Biochemist: What is the target?

Structural biologist: A bacterial transcriptional regulator of the Fur family, or possibly one domain of it. The site lies on helices and adjoining loops toward its N-terminus. All the structures and binding effects here are computed, not measured.

Biochemist: The target's sequence is: METFVEALRARGLKLTHQRLEIFREIAQTEDHPDAETIFNCVRTRMPTVSLDTVYRTLALLEQGHLISRVEVLPARVRFDANTDHHHHFICTECGLIRDFYSRELEDFSTPVSVRRLGDVKTIHIQLRGVCKACAAQKRGTEQVT

The starting design, a 63-residue minibinder, is: GGNEEEEEEEEKELAKLLAEFLKELAERIKEAIEEGESPRRIRRLAKWYMVFMELFADQVAEQ

Computed backbone of the complex, before any changes:
């Protein structure tokens, strides 16, 4: 398993002020930003930063296991600084992502059909639905048939 | 030669920025403890602190 320091060295990359600002932005957020959001935040403080620098820095953080990808439909990758095992609620209307922990889901027994395939190390559950705010708006405009 | 003095100044500045980032992480950890935040969140912040302390140690050792 490659550490973050090893990832930098293997690629001949040096730590830079721009990369530190990207780290700072990611470490401070409890949101699940995409790369463009991170880029826009860092650019306000460092106008010369490129989106490519942001993508490469995020890749290094992922390879070093400091962040993980969150796949959100439609087709935008989000990054999560919380690498603990946890679950996501995803609003399919507005794209809201919230972490949650549930003892009920942590106590979930691995099905026999899966145990025959191998040793399960982690379980990640994504709950997709409509958040309360979007649901309230839909009730205000939806016709019942 | 001349470039070594400029590189040494850049390396010192980066070490200072790393130290400031580590300070910010430590403050976040302290706040998380004081506010009773989850052990998971505190452990995540501590992992970042350990990684960037290693980077800091490497940066200083190259002097």
């Amino acid at each position: 398993m490659e550490t973050f320091v090893e990832a930098l060295r293997a690629r001949g990359l040096k730590l830079t002020h721009q990369r530190l600002e990207i780290f700072r932005e990611i470490a401070q957020t409890e949101d699940h930003p995409d790369a463009e959001t991170i880029f826009n935040c860092v650019r306000t403080r460092m106008p010369t930063v490129s989106l490519d620098t942001v993508y490469r820095t995020l890749a290094l953080l992922e390879q070093g296991h400091l962040i993980s990808r969150v796949e959100v439909l439609p087709a935008r990758v989000r990054f999560d600084a919380n690498t603990d095992h946890h679950h996501h609620f995803i609003c399919t209307e507005c794209g809201l992502i919230r972490d949650f922990y549930s003892r009920e889901l942590e106590d979930f027994s691995t099905p026999v059909s899966v145990r025959r395939l191998g040793d399960v190390k982690t379980i990640h559950i994504q709950l997709r639905g409509v958040c309360k705010a979007c649901a309230a708006q839909k009730r205000g405009t939806e016709q019942v048939t | 030669g001349g470039n070594e003095e400029e590189e040494e100044e850049e390396e010192k500045e980066l070490a200072k920025l790393l130290a400031e980032f580590l300070k910010e992480l430590a403050e976040r950890i302290k706040e998380a403890i004081e506010e009773g935040e989850s052990p998971r969140r505190i452990r995540r912040l501590a992992k970042w602190y350990m990684v960037f302390m290693e980077l800091f140690a490497d940066q200083v050792a190259e002097q």

How do they meet?

Structural biologist: Through two binder helices. The first lies along the target from Leu15 to Gln28. The second covers a hydrophobic patch including target Phe4, Phe23 and Leu66. Charged target residues Arg9, Arg24 and Glu30 border the site. Each variant is compared with the template, the best binder so far.

Biochemist: Is p.Leu14Met with p.Leu18Ile and p.Leu55Glu predicted to be an upgrade or a downgrade?

Structural biologist: A downgrade. In the first helix, Met14 adds contact with target Leu20, and Ile18 keeps the leucine's partners. In the second, Glu55 leaves target Phe4, Val5 and Leu8 for Leu15. A carboxylate suits that greasy patch poorly, making it the likeliest culprit.

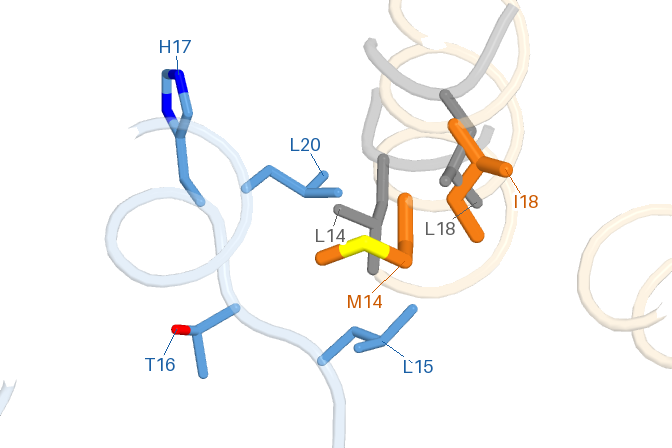
Mutations p.Leu14Met and p.Leu18Ile near target Leu15, Thr16 and Leu20, with old side chains gray, new ones orange and target residues blue. Only one of the repeated predictions is pictured each time, with dashes for its possible hydrogen bonds; the description keeps to bonds found in a majority of the models.

Biochemist: Summarise the predicted consequence of p.Leu14Tyr, p.Leu18Glu and p.Arg41Glu.

Structural biologist: Reduced binding, and the model cannot place the binder reliably. Both leucines originally rest on target Leu15, while binder Arg41 forms a salt bridge with target Glu30. Glutamates could spoil that packing and turn attraction into repulsion.

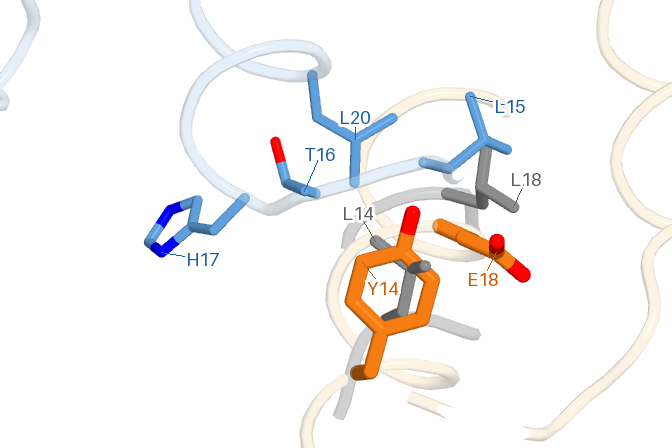
Mutations p.Leu14Tyr and p.Leu18Glu near target Leu15, Thr16, His17 and Leu20.

Biochemist: Are p.Val51Ala, p.Phe52Tyr and p.Leu55Gln likely to make the binder stickier?

Structural biologist: No, it is predicted to be far less sticky, with no dependable pose. All the original side chains cluster on target Phe4. Shrinking one and making the others more polar may weaken this hydrophobic cluster, though their effects cannot be separated.

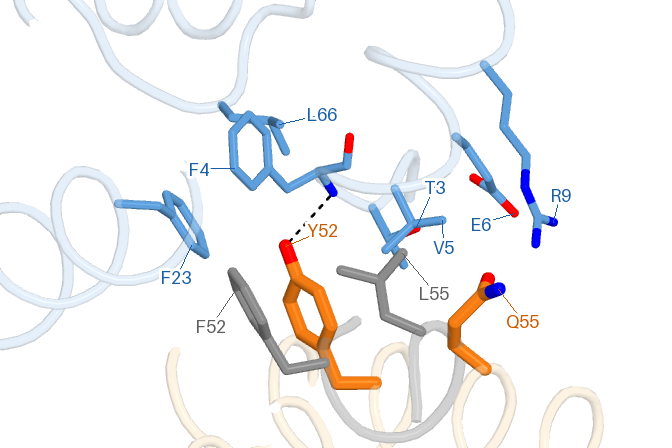
Mutations p.Phe52Tyr and p.Leu55Gln near target Phe4, Val5, Phe23 and Leu66.

Biochemist: Briefly: p.Leu14Met, p.Arg28Met, p.Glu37Lys and binding?

Structural biologist: They are predicted to improve it, so this becomes the template. In the binder's loop, Glu37 sits near the like-charged target Glu30, whereas Lys37 forms a salt bridge with it. Met14 again reaches target Leu20. Met28 trades a hydrogen bond to the backbone of target Ala27 for packing, and binder Arg41 now bonds to the backbone there. The charge reversal is an appealing explanation, but it is not isolated.

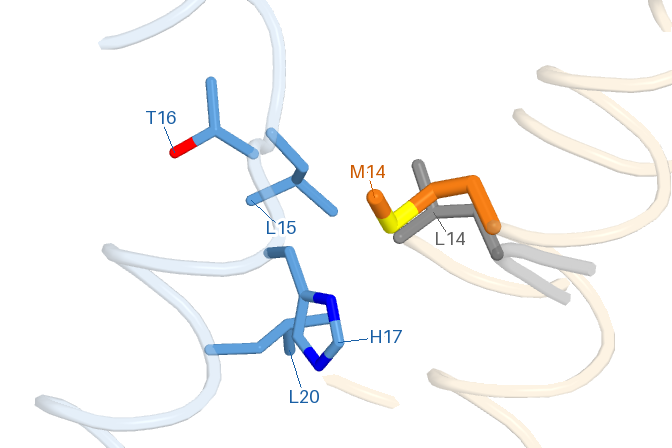
Mutation p.Leu14Met near target Leu15, Thr16, His17 and Leu20.

Biochemist: Do p.Lys37Leu, p.Phe52His and p.Leu55Arg come out as an upgrade or a downgrade?

Structural biologist: A large predicted downgrade, with the binder's position uncertain. Leucine cannot replace the salt bridge to target Glu30. Histidine and arginine also bring polarity where the template packs against target Phe23, Phe4 and Val5, which is probably costly.

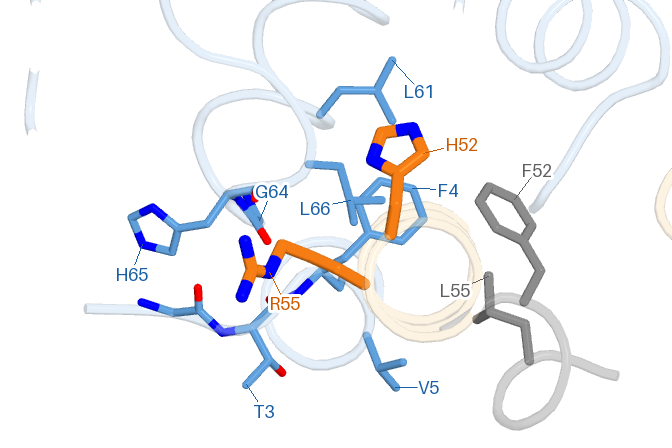
Mutations p.Leu55Arg and p.Phe52His, laid onto the template's pose, near target Phe4, Val5 and Leu66.

Biochemist: What is the expected consequence of p.Phe21Arg and p.Glu54Arg?

Structural biologist: Greatly reduced binding. Binder Phe21, in the first helix, lies against target Phe23, Arg24 and Ala27. Arginine finds a salt bridge with target Glu21, but gives up Phe23 and Ala27 and approaches the target's positive Arg24 and Arg45. Binder Arg54 still touches target Val5, so losing the ring looks like the greater problem.

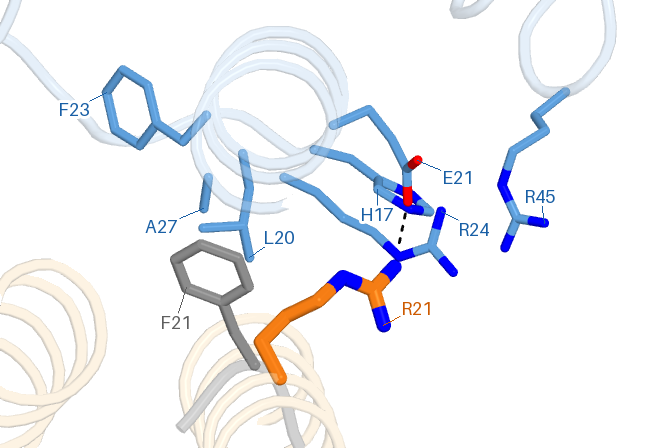
Mutation p.Phe21Arg near target Glu21, Phe23, Arg24, Ala27 and Arg45.

Biochemist: Would p.Glu24Asp with p.Phe52Glu make it stickier?

Structural biologist: No, much less sticky in the prediction, and no convincing pose emerges. Aspartate keeps the charge that pairs binder Glu24 with target Arg24, but has less reach. Glu52 replaces a ring lying on target Phe23 with a carboxylate, probably the harsher change.

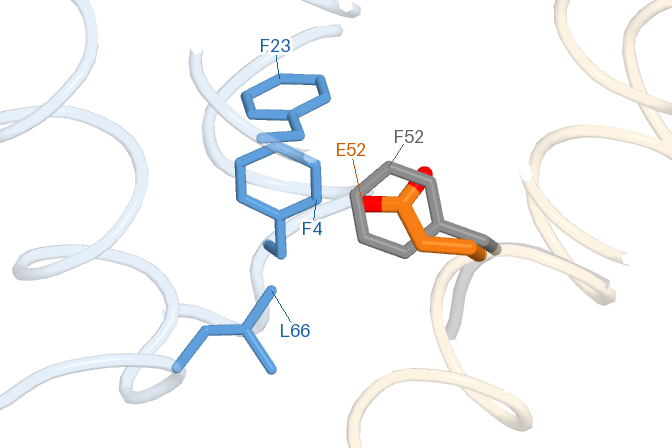
Mutation p.Phe52Glu, laid onto the template's pose, near target Phe4, Phe23 and Leu66.

Biochemist: In short, what do p.Lys37Tyr and p.Arg41Leu do to binding?

Structural biologist: They impair it severely in the model. Tyr37 has no lasting contact, so the salt bridge to target Glu30 goes. Leu41, in the second helix, still touches Glu30 but cannot reproduce arginine's hydrogen bonds to the backbone of target Ala27, Gln28 and Thr29. This edge seems to want positive hydrogen-bond donors.

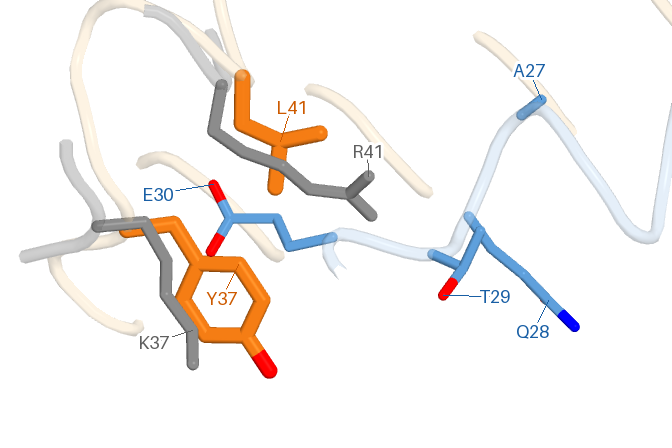
Mutations p.Arg41Leu and p.Lys37Tyr near target Ala27, Gln28, Thr29 and Glu30.

Biochemist: Upgrade or downgrade for p.Leu17Glu, p.Glu31Gln and p.Ala57Arg?

Structural biologist: Neither; a predicted sideways move, and the template stays. Glu17 touches target His17 and Leu20 as leucine does, perhaps through its methylene groups. Binder positions 31 and 57 make no consistent contact before or after.

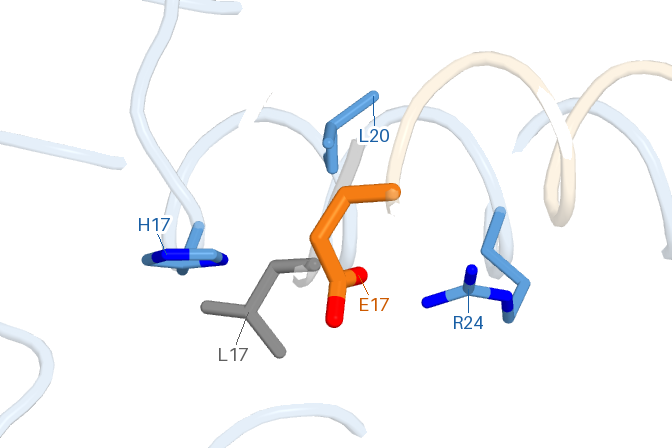
Mutation p.Leu17Glu near target His17, Leu20 and Arg24.

Biochemist: Summarise the modelled effect of p.Leu17Glu, p.Val51Ala and p.Gln59Met.

Structural biologist: Enhanced binding, and all three mutations enter the template. Glu17 keeps target His17 but loses Leu20. Ala51 retains target Phe4 and Leu66 despite its smaller size, and Met59 brushes target Leu15, where glutamine makes no steady contact. Binder Leu55 meanwhile slips off target Phe4 and Val5, so the contacts do not clearly explain the gain.

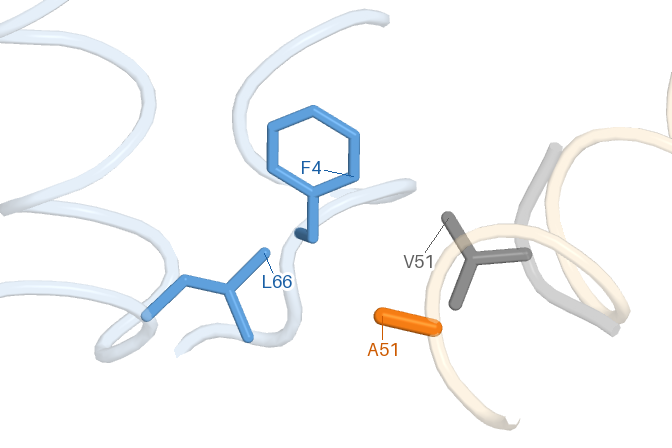
Mutation p.Val51Ala near target Phe4 and Leu66.

Biochemist: Is p.Arg40Met with p.Leu45Asp likely to be stickier?

Structural biologist: No, likely far less sticky, and the predicted pose is unreliable. In the template's second helix, Arg40 rests on target Tyr101 and Leu45 only grazes target Ala27. Such light contacts hardly explain the loss. Aspartate, a poor helix former, might unsettle the binder itself.

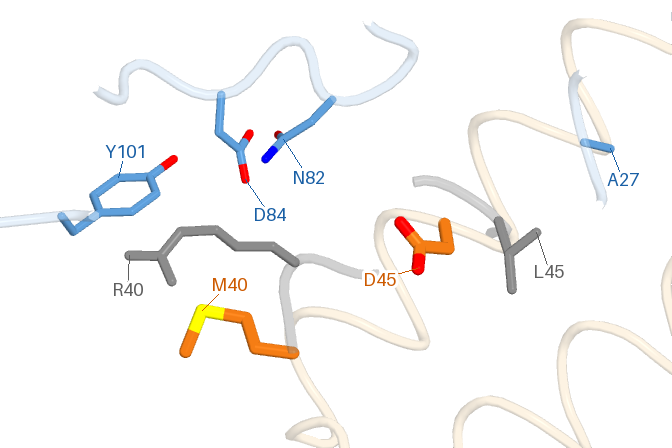
Mutations p.Arg40Met and p.Leu45Asp, laid onto the template's pose, near target Ala27 and Tyr101.

Biochemist: Briefly: p.Lys47Arg, p.Trp48Phe and binding?

Structural biologist: No appreciable predicted effect, so the template stands. Arg47 loses lysine's hydrogen bond to the backbone of target His65. Phe48 keeps target Ile26, Ala27 and Leu66, but loses Phe23, Leu61 and tryptophan's bond to the Leu66 backbone. A smaller aromatic ring apparently suffices, although the contacts alone would suggest a loss.

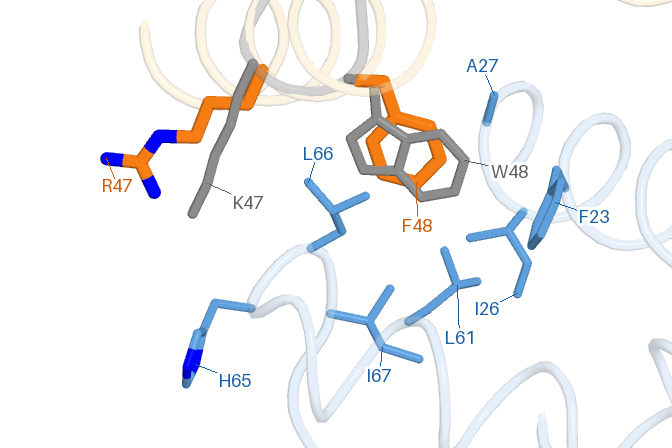
Mutations p.Trp48Phe and p.Lys47Arg near target Phe23, Ile26, Ala27, His65 and Leu66.

Biochemist: Are p.Met14Phe, p.Leu18His and p.Lys37Glu an upgrade or a downgrade?

Structural biologist: A predicted downgrade. Flexible Met14 spans target Leu15, Thr16, His17 and Leu20, while the rigid phenylalanine keeps only His17. His18 makes only glancing contact where leucine sits on target Leu15, and Glu37 again puts like charge beside target Glu30. Any of these could contribute.

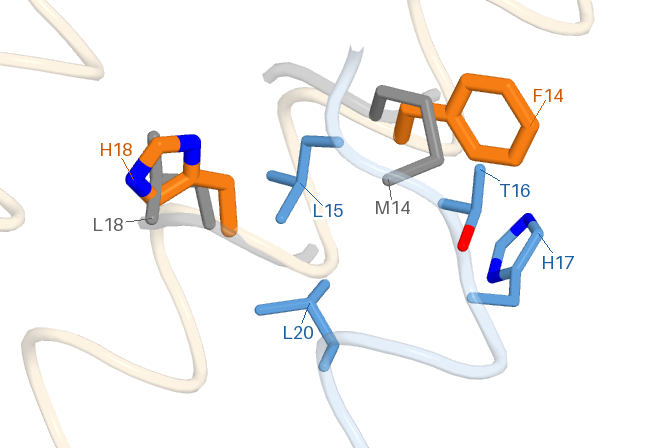
Mutations p.Met14Phe and p.Leu18His near target Leu15, Thr16, His17 and Leu20.

Biochemist: What follows from p.Glu24His, p.Arg43Lys and p.Leu45Ile?

Structural biologist: Reduced binding, as computed. His24 exchanges the salt bridge with target Arg24 for a hydrogen bond to target Gln28. Lys43 keeps arginine's charge but not its bridge to target Asp84, and Ile45 loses the faint touch on target Ala27. The missing charge pairs plausibly outweigh the new bond.

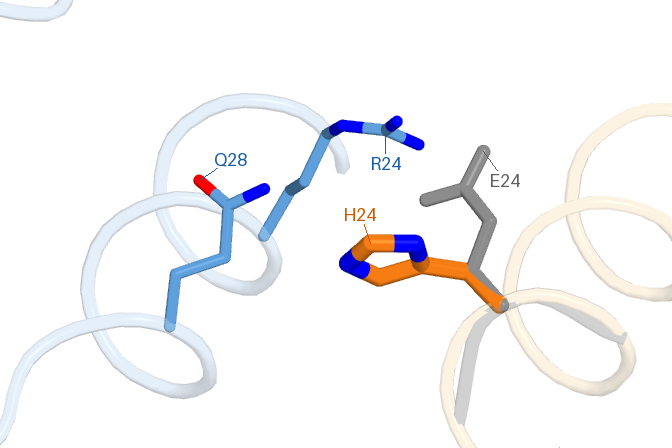
Mutation p.Glu24His near target Arg24 and Gln28.

Biochemist: Should p.Lys47Glu, p.Phe52Tyr and p.Leu55Lys make the binder stickier?

Structural biologist: No, it is expected to be less sticky, and it docks differently. Glu47 gives up target His65 and Leu66 and lies near the negative target Asp84. Tyr52 leaves target Phe23 and hydrogen-bonds to the backbone of Phe4 and Gly64. Lys55 swaps target Leu8 and Leu15 for Thr3 and a salt bridge with Glu6. These new polar contacts seem a poor substitute for the earlier hydrophobic fit.

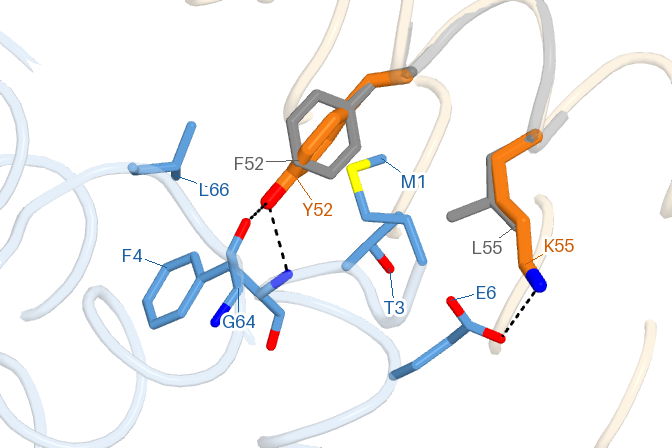
Mutations p.Phe52Tyr and p.Leu55Lys, with the old binder laid onto the new pose, near target Thr3, Phe4, Glu6 and Gly64.

Biochemist: In brief, how do p.Ala15Ile and p.Glu54Asp affect binding?

Structural biologist: They improve it in the prediction, giving a new template. Binder position 15 has no stable target contact with either side chain. Asp54 touches target Val5 as glutamate does, and binder Leu55 regains Val5. The shorter acid may let the helix settle closer, but the contacts explain little.

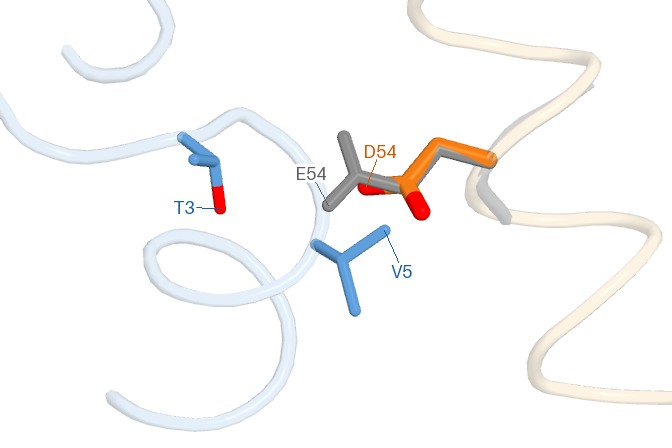
Mutation p.Glu54Asp near target Thr3 and Val5.

Biochemist: Is the variant with p.Phe21Ser, p.Lys37Gln and p.Leu45Ala an upgrade or a downgrade?

Structural biologist: A steep predicted downgrade. Ser21 hydrogen-bonds to target Arg24 but loses the ring's packing on Leu20, Phe23 and Ala27. Neutral Gln37 scarcely reaches target Glu30, and Ala45 makes no lasting contact. Binder Arg41 gains a salt bridge with target Glu30, which apparently cannot compensate.

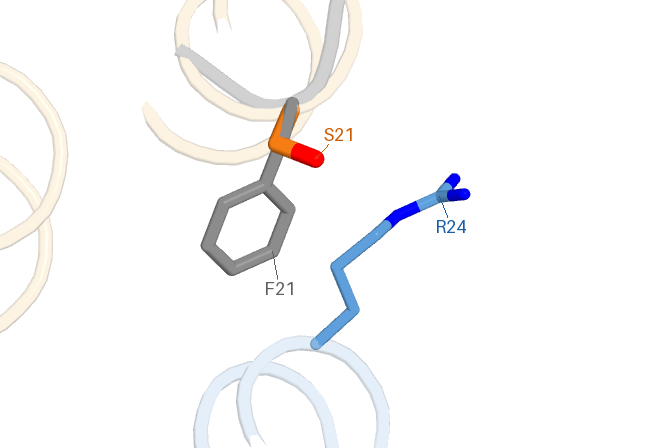
Mutation p.Phe21Ser, with the old binder laid onto the new pose, near target Arg24.

Biochemist: Which design is best overall?

Structural biologist: The template carrying p.Leu14Met, p.Ala15Ile, p.Leu17Glu, p.Arg28Met, p.Glu37Lys, p.Val51Ala, p.Glu54Asp and p.Gln59Met. It is predicted to bind far better than the start, with a confidently modelled interface. Its sequence is: GGNEEEEEEEEKEMIKELAEFLKELAEMIKEAIEEGKSPRRIRRLAKWYMAFMDLFADMVAEQ

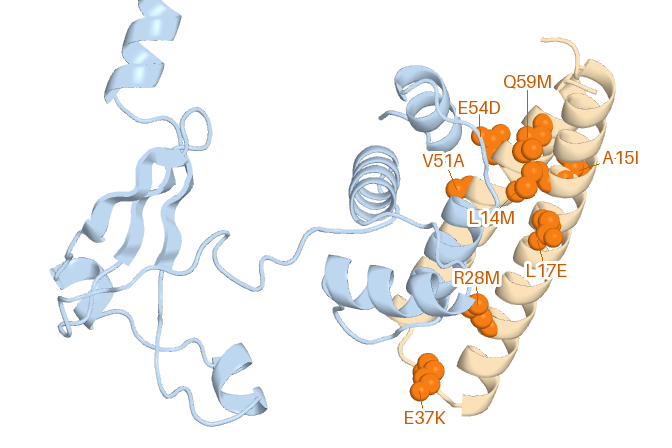
The final complex, with the target pale blue, the binder pale orange and side chains that differ from the start as orange spheres.

Biochemist: What does this target want from a binder?

Structural biologist: The predictions favor a hydrophobic centre with complementary charges around it, though mutations come in groups and individual roles are inferred. Binder Phe21 and Phe52 flank target Phe23, and position 48 takes tryptophan or, apparently, phenylalanine. Met14 and Leu18 cover target Leu15, Leu55 meets target Val5, and alanine is enough at binder position 51.

At the rim, they favor binder Lys37 facing target Glu30, with Arg41 donating hydrogen bonds to the nearby backbone. Binder Glu17 and Glu24 pair with target Arg24, and binder Asp58 and Glu62 with target Arg9.

They disfavor polar or charged replacements at binder positions 18, 21, 52 and 55, losing the positive charges at 37 and 41, and trading hydrophobic packing for a new hydrogen bond or salt bridge.